The target is an SDR family NAD(P)-dependent oxidoreductase from Nostocales.

Target sequence: MESKTALVTGGNRGIGFAIAQGLLKEGYEVIISARSLEKAKQASEKLQTFGKVTHIELDISNDQSIDQAVETLNKSIDRLDVLINNAGIYPDHNVNILTISRDLLNSGVNTNTFGVIRMVQAFLPLLEKSQDARIINVSSGMGALDGLTTTAPSYCLSKLALNGATIMLAEALRSQRIAVNAMCPGWVKTDMGGESAPR

Starting nanobody, numbered sequentially: EVQLVESGGGVVQPGGSLRLSCVASRIIFGVYFMAWYRQTPGNQRDWLATIIDEEEINYADSVKGRFTVSRDNAKNTVYLQMNSLRPEDTALYYCRDGYTGYWGQGTLVTVSS

A model of the two together, with the target as the first chain:
């Protein structure tokens, strides 16, 4: 029985770590990433008791870092069966939409939205080698339309935009049979058929 | 559905302390960030603190040094320890689940001389 391979971005802590652990218990070989190689290494050492885990340094806000991660993984894996886009930032906890700077807005969308789009683009050749690849974008109910308030607009708008990007990616990848879904409890899933999220 | 239940509010004198609790009903508690907010009548909810994990906890300047957030994942509970309370801390206190975006019903804190 051939084991499946998963990449979990930001897998060194929080929900990314929990997802990585769950995938290991399901028999996946898991690669976790973090922006800090040391933190990625420490997390992979904790996860080793659950299965085969390795780690890489990856900053999804930086296209050169993404390209380097692809090069590194091409040397060690034949395909990618699951991509969990969990890495993200929350830069503006108490910042109001009427006062937030352009730079702070850019930082959220650059990582949480554009970084995820670039990750999918860069890893597509590895994903296409899987017979049933899946992409899961970790979002947040704080970014759902009915979750929006006046605060944290960089984070919240970036997660809203990620939900839109998830729909667009799902449509674009339907013919390759690569499923793309959001992980967002306040927002209904997008299925492979392109159905609208019910309310 | 996720439900968040705040408790521990009450009436306290200035300089006093209270510990608020937020109990979540979902089994994935402890793997996503939680936040505390407060609201006075006629105003928006003010962010107070976010706990992502033991290494990343953020506080609003107005409460830094006086309030402490912690969590007990075995009990699906997030705490807000409030020390050196002032009359301007009087508010309805809410927790928010960063995964769902849902709010609790709130627990009232009154600080009066």
């Amino acid at each position: 029985m051939e084991s499946k391979t998963a990449l979990v971005t930001g897998g060194n802590r929080g929900i990314g770590f929990a997802i990585a652990q769950g995938l290991l218990k399901e028999g996946y070989e898991v690669i976790i990433s973090a922006r800090s190689l040391e933190k990625a290494k420490q997390a992979s050492e904790k996860l080793q008791t659950f299965g085969k885990v390795t780690h890489i340094e990856l900053d999804i806000s930086n296209d050169q870092s993404i390209d380097q991660a692809v090069e590194t993984l091409n040397k060690s894996i034949d395909r990618l069966d699951v991509l969990i886009n969990n890495a993200g930032i929350y830069p503006d906890h108490n910042v109001n939409i009427l006062t937030i700077s352009r730079d702070l807005l850019n930082s959220g969308v650059n990582t949480n939205t554009f970084g995820v789009i670039r990750m999918v683009q860069a890893f597509l050749p590895l994903l296409e080698k899987s017979q049933d690849a899946r992409i899961i974008n970790v979002s947040s109910g704080m970014g759902a339309l009915d979750g929006l308030t006046t605060t944290a607009p960089s984070y919240c708008l970036s997660k809203l935009a990620l939900n839109g990007a998830t729909i667009m990616l799902a449509e674009a990848l339907r013919s390759q049979r690569i499923a793309v879904n959001a992980m967002c409890p306040g927002w209904v899933k997008t299925d492979m058929g392109g159905e609208s999220a019910p309310r | 559905e996720v439900q968040l239940v705040e408790s521990g509010g009450g009436v306290v004198q200035p300089g006093g302390s209270l510990r608020l609790s937020c109990v979540a009903s979902r089994i994935i508690f402890g793997v996503y960030f939680m936040a505390w907010y407060r609201q006075t009548p006629g105003n928006q909810r003010d962010w107070l603190a976010t706990i992502i994990d033991e290494e990343e906890i953020n506080y609003a300047d107005s409460v830094k040094g006086r309030f402490t957030v912690s969590r007990d994942n075995a009990k699906n509970t997030v705490y807000l320890q409030m020390n050196s309370l002032r009359p301007e801390d009087t508010a309805l206190y809410y927790c928010r689940d960063g995964y769902t975006g849902y709010w609790g019903q709130g627990t009232l804190v009154t600080v009066s001389s």

All structures and binding outcomes here are predictions from modelled complexes, not measurements.

Q: What does Ile52Arg do in the nanobody's CDR2?

A: Predicted binding is reduced, so the starting design remains the template, the best design so far. Ile52 only grazes target Arg13, and the mutant has no reliable pose to show what arginine does instead.

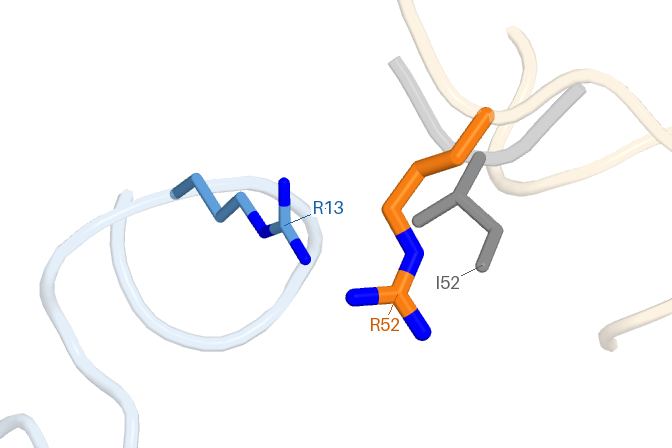
Ile52Arg near target Arg13, with the old side chain gray, the new one orange and target residues blue. These views use one predicted model apiece and draw its polar contacts as dashes; a bond that most other predictions lack is treated as absent in the text.

Q: How about Ile28Pro in CDR1?

A: The modelled interaction gets stronger, and this becomes the template. Ile28 has no lasting contact, whereas proline rests against target Pro185. Nearby, binder Phe29 gains target Met183 and binder Tyr32 gains target Gly14. Proline restricts the backbone, which may settle the whole loop against the surface.

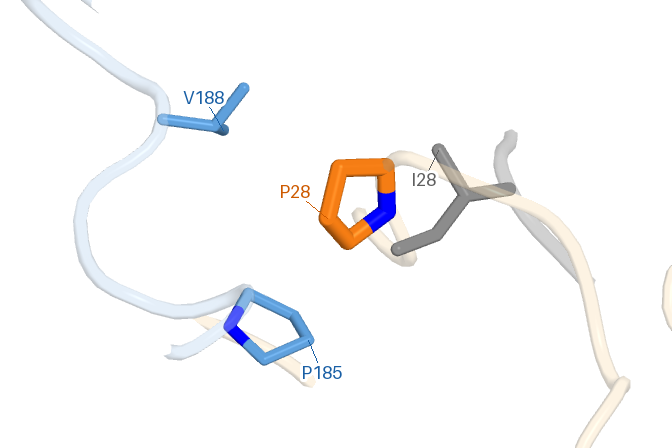
Ile28Pro with target Pro185 and Val188.

Q: What does Ile52Arg do alongside Pro28?

A: It brings a large predicted loss and is dropped. In this template Ile52 packs against target Tyr90. Giving up that hydrophobic contact may be costly, though the mutant's pose is too uncertain to tell.

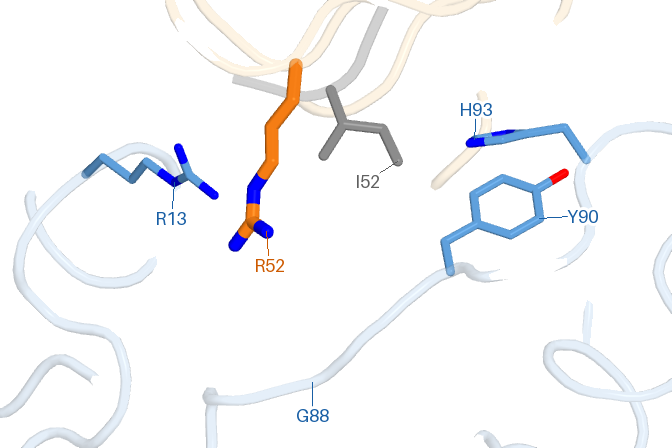
Ile52Arg with target Arg13, Gly88, Tyr90 and His93.

Q: What about Phe29Val, Ile52Leu and Arg96Tyr, one in each CDR?

A: The mutant scores far below the template, which stays. Phe29 had covered target Ile15 and Met183, Ile52 had met Tyr90, and Arg96 had hydrogen-bonded to the target's Gly147 backbone. With no dependable pose, the loss can't be assigned to any one mutation.

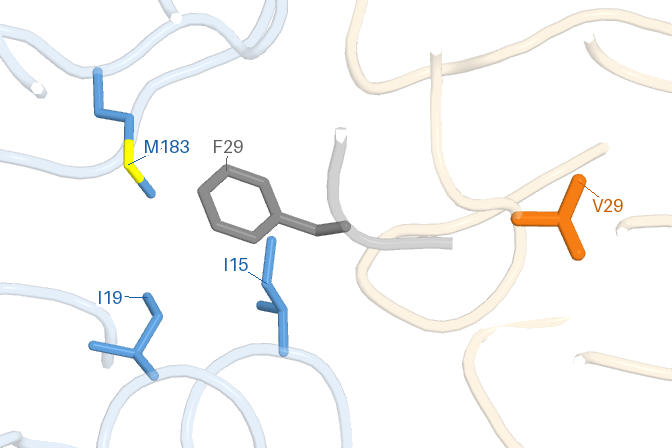
Phe29Val, laid onto the template's pose, with target Ile15, Ile19 and Met183.

Q: What happens with Gly101Ala in CDR3?

A: Predicted binding falls sharply, and the template is kept. Gly101 brushes target Gly141 and Met142. Alanine adds only a methyl group, yet the complex has no convincing pose, so the contacts leave this unexplained.

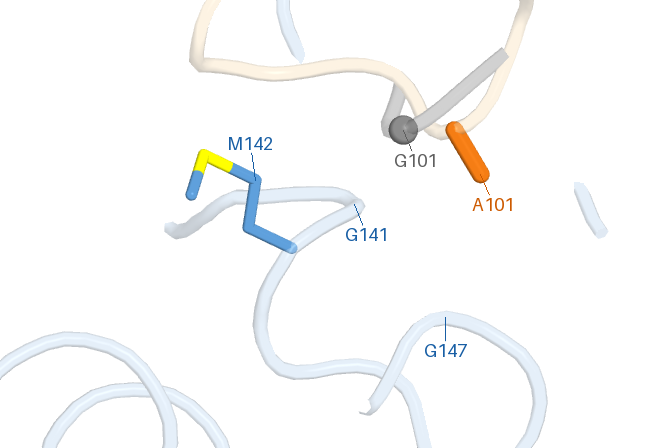
Gly101Ala with target Gly141, Met142 and Gly147.

Q: And Asp53Gln in CDR2?

A: The modelled interaction gets weaker, so aspartate stays. Asp53 lies against target Arg13 and Gly14 and forms a salt bridge with the arginine. Neutral glutamine still touches Arg13 and hydrogen-bonds to the target's Ile15 backbone, but that apparently can't replace the charge pair. Binder Glu55 also loses its salt bridge to target Lys39, and binder Phe29 leaves target Met183.

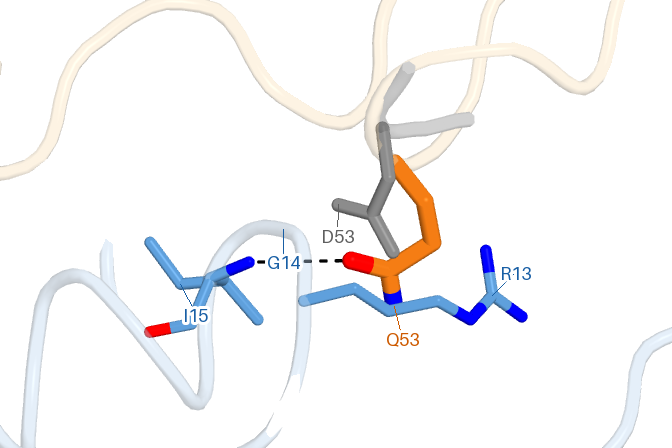
Asp53Gln with target Arg13, Gly14 and Ile15.

Q: What comes of combining Ile52Arg with Gly98Leu and Gly101Ala in CDR3?

A: A predicted gain, and all three enter the template. Leu98 keeps glycine's backbone hydrogen bond to target Ser140 and adds hydrophobic packing on Tyr90 and Met142. Ala101 now sits firmly against target Gly141 and Met142, while Arg52 trades Tyr90 for a hydrogen bond to the target's Gly88 backbone. Binder Phe33 gives up Met142, and binder Arg96 loses its bond to Gly147.

Ile52Arg and Gly101Ala each lowered predicted binding alone, so context matters. Leu98 may anchor a pose that accommodates them, but it is never tested by itself.

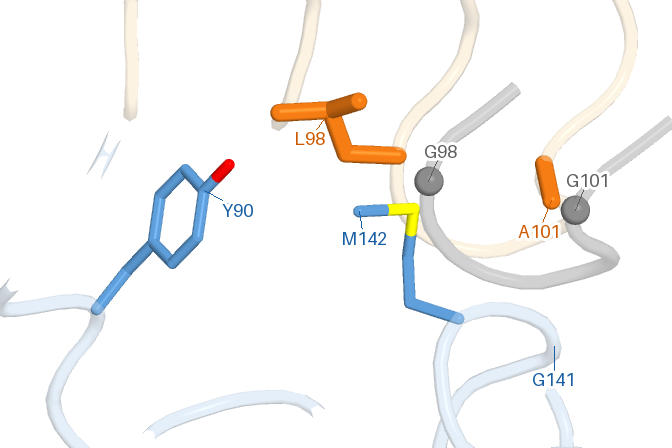
Gly98Leu and Gly101Ala with target Tyr90, Gly141 and Met142.

Q: How do Tyr32Trp in CDR1 and Arg96Lys and Tyr99Phe in CDR3 fare together?

A: Predicted binding is greatly reduced, and none is kept. Tyr32 spans target Gly14 and Ile15, while tryptophan holds only Gly14. Lysine, like Arg96, just skims target Met142. Phe99 preserves tyrosine's packing on target Ile15 and Pro185 and its backbone bonds to Ser140 and Gly141. The visible change points to position 32, without isolating it.

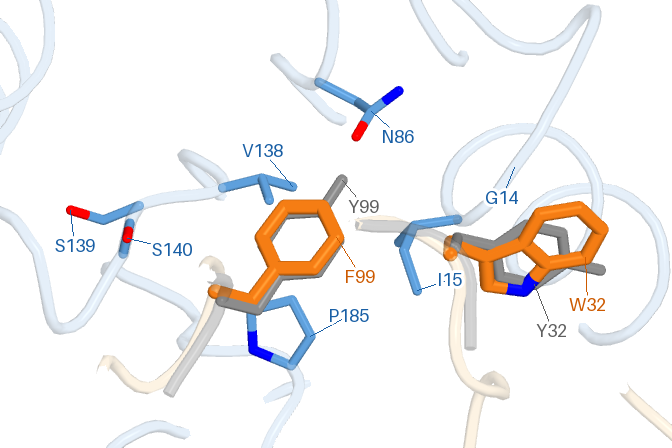
Tyr99Phe and Tyr32Trp with target residues including Gly14, Ile15, Ser140 and Pro185.

Q: What does Glu55Trp do in CDR2?

A: Predicted binding is essentially unchanged, and so is the template. Glutamate's salt bridge to target Lys39 gives way to tryptophan lying against Arg13, and binder Glu54 gains a hydrogen bond to the target's Gly14 backbone. The exchanges seem to cancel.

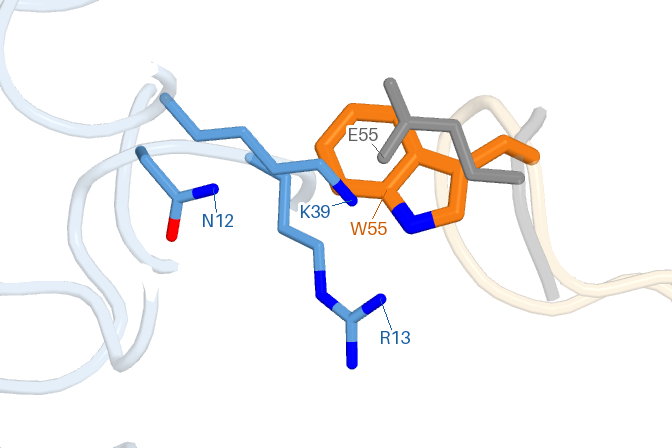
Glu55Trp with target Asn12, Arg13 and Lys39.

Q: What about Tyr32Lys, Leu98Met and Tyr99Trp?

A: The modelled interaction gets much weaker, and the mutant is set aside. It alters three residues that pack on the target: Tyr32 on Gly14 and Ile15, Leu98 on Tyr90 and Met142, and Tyr99 on Ile15 and Pro185. No trustworthy pose emerges to separate their effects.

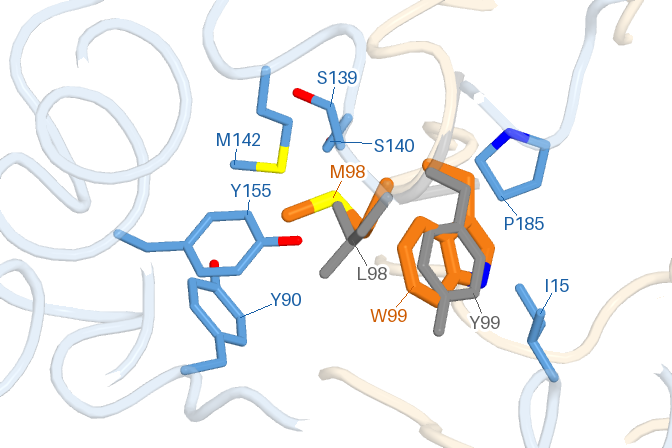
Tyr99Trp and Leu98Met with target residues including Ile15, Tyr90, Met142 and Pro185.

Q: What does Tyr32His do by itself?

A: The predicted loss is large, so tyrosine remains. Histidine leaves target Gly14 and Ile15 and meets Pro185 instead. Its smaller, more polar ring is probably a poorer cover for that nonpolar patch.

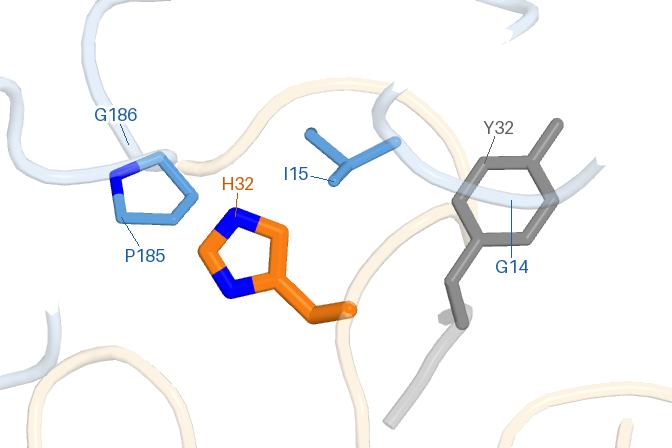
Tyr32His with target Gly14, Ile15, Pro185 and Gly186.

Q: How does Tyr32Phe do with Arg52Ser and Asn58Asp in CDR2?

A: This mutant scores far below the template and is discarded. Phe32 keeps target Ile15 but exchanges Gly14 for Pro185. Ser52 loses arginine's bond to target Gly88, and Asp58 only grazes target His93, which asparagine both packed against and hydrogen-bonded. The pose also shifts, breaking the salt bridge from binder Glu56 to target Arg13, so the cost may be spread across the interface.

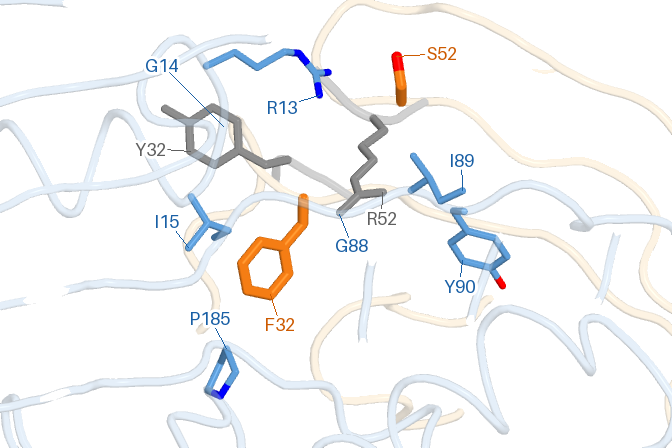
Tyr32Phe and Arg52Ser with target residues including Gly14, Ile15, Gly88 and Pro185.

Q: And Pro28Lys in CDR1?

A: It scores about level with the template, which keeps proline. Pro28 by now rests on target Gly186, and lysine makes only glancing contact there. That packing appears to matter little at this stage.

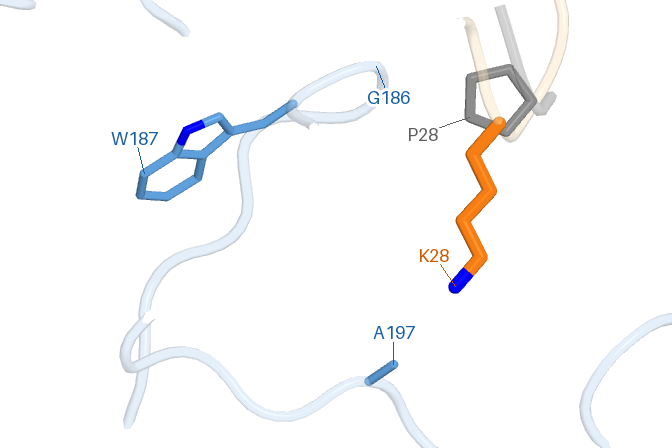
Pro28Lys with target Gly186, Trp187 and Ala197.

Q: What does Glu55Asp do?

A: Predicted binding is improved, giving a new template. The acid, one carbon shorter, switches its salt bridge from target Lys39 to Arg13, joining binder Asp53 and Glu56. Binder Thr100 gains target Gly186, and binder Glu54 bonds to the target's Gly14 backbone. That bond also appeared with Trp55 without a net gain, so the new charge pair is the likelier explanation.

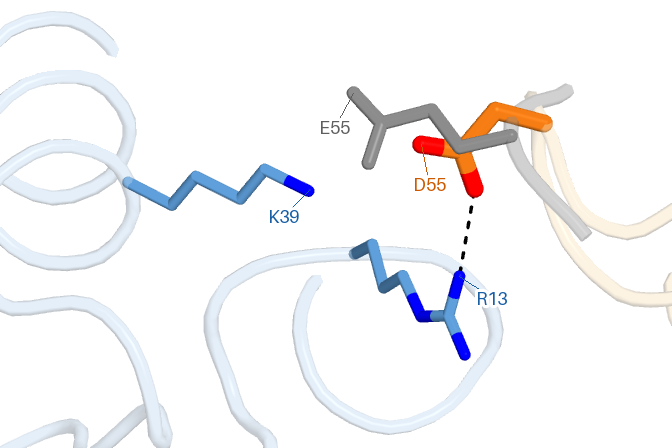
Glu55Asp with target Arg13 and Lys39.

Q: What happens with Tyr32Phe, Asp53Gly and Tyr99Phe?

A: The modelled interaction weakens, and the template stands. Phe32 keeps target Gly14 but loses Ile15. Gly53 can't form aspartate's salt bridge to target Arg13, and binder Asp55 loses its bridge too. Phe99 retains its contacts and adds target Met183 and Cys184. The lost charge pairs plausibly outweigh this packing, though the mutations aren't separated.

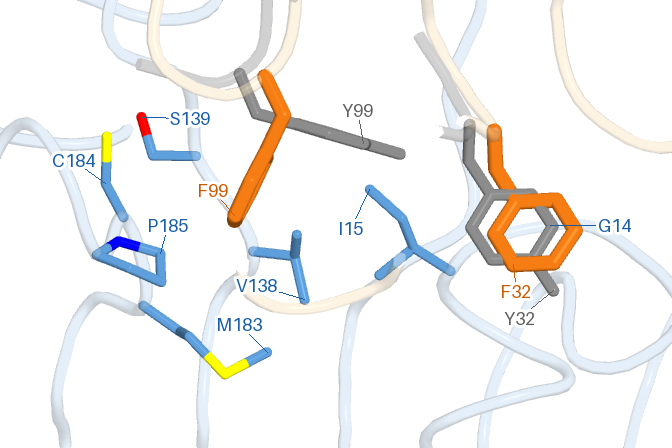
Tyr99Phe and Tyr32Phe with target residues including Gly14, Ile15, Met183 and Pro185.

The best design carries Ile28Pro, Ile52Arg, Glu55Asp, Gly98Leu and Gly101Ala. Its predicted binding is far stronger than the starting nanobody's, with a confidently modelled interface.

Final sequence: EVQLVESGGGVVQPGGSLRLSCVASRIPFGVYFMAWYRQTPGNQRDWLATIRDEDEINYADSVKGRFTVSRDNAKNTVYLQMNSLRPEDTALYYCRDLYTAYWGQGTLVTVSS

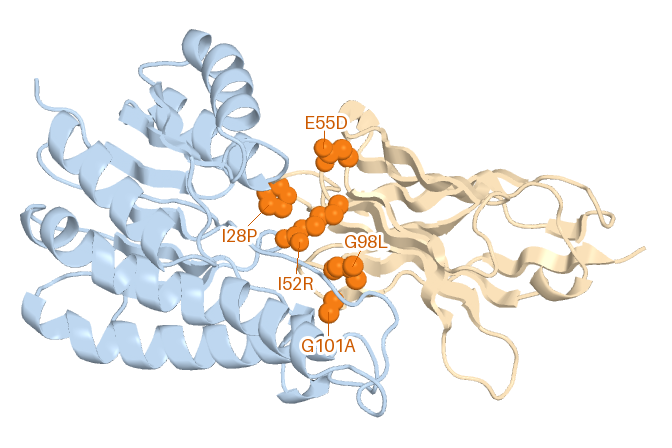
The final complex, with the target pale blue, the binder pale orange and side chains that differ from the start as orange spheres.

The predictions favor acids around target Arg13, supplied by binder Asp53, Asp55 and Glu56. They also favor aromatic rings over the target's Gly14, Ile15 and Pro185 patch, from binder Phe29, Tyr32 and Tyr99. In CDR3, hydrophobic Leu98 covers target Tyr90 and Met142 with small Ala101 nearby, while the backbone at 98 and 99 hydrogen-bonds to target Ser140 and Gly141. Binder Phe33 adds a ring against target Tyr90 and Tyr155, and target His93 takes packing from binder Trp47 and hydrogen bonds from Thr50 and Asn58. Pro28 and Arg52 are not among the final model's steady contacts.

The predictions argue against removing the charge at binder position 53 or replacing Tyr32, since every mutant that does either scores lower. They also caution against using Arg52 or Ala101 alone, as these are favored only together with each other and Leu98.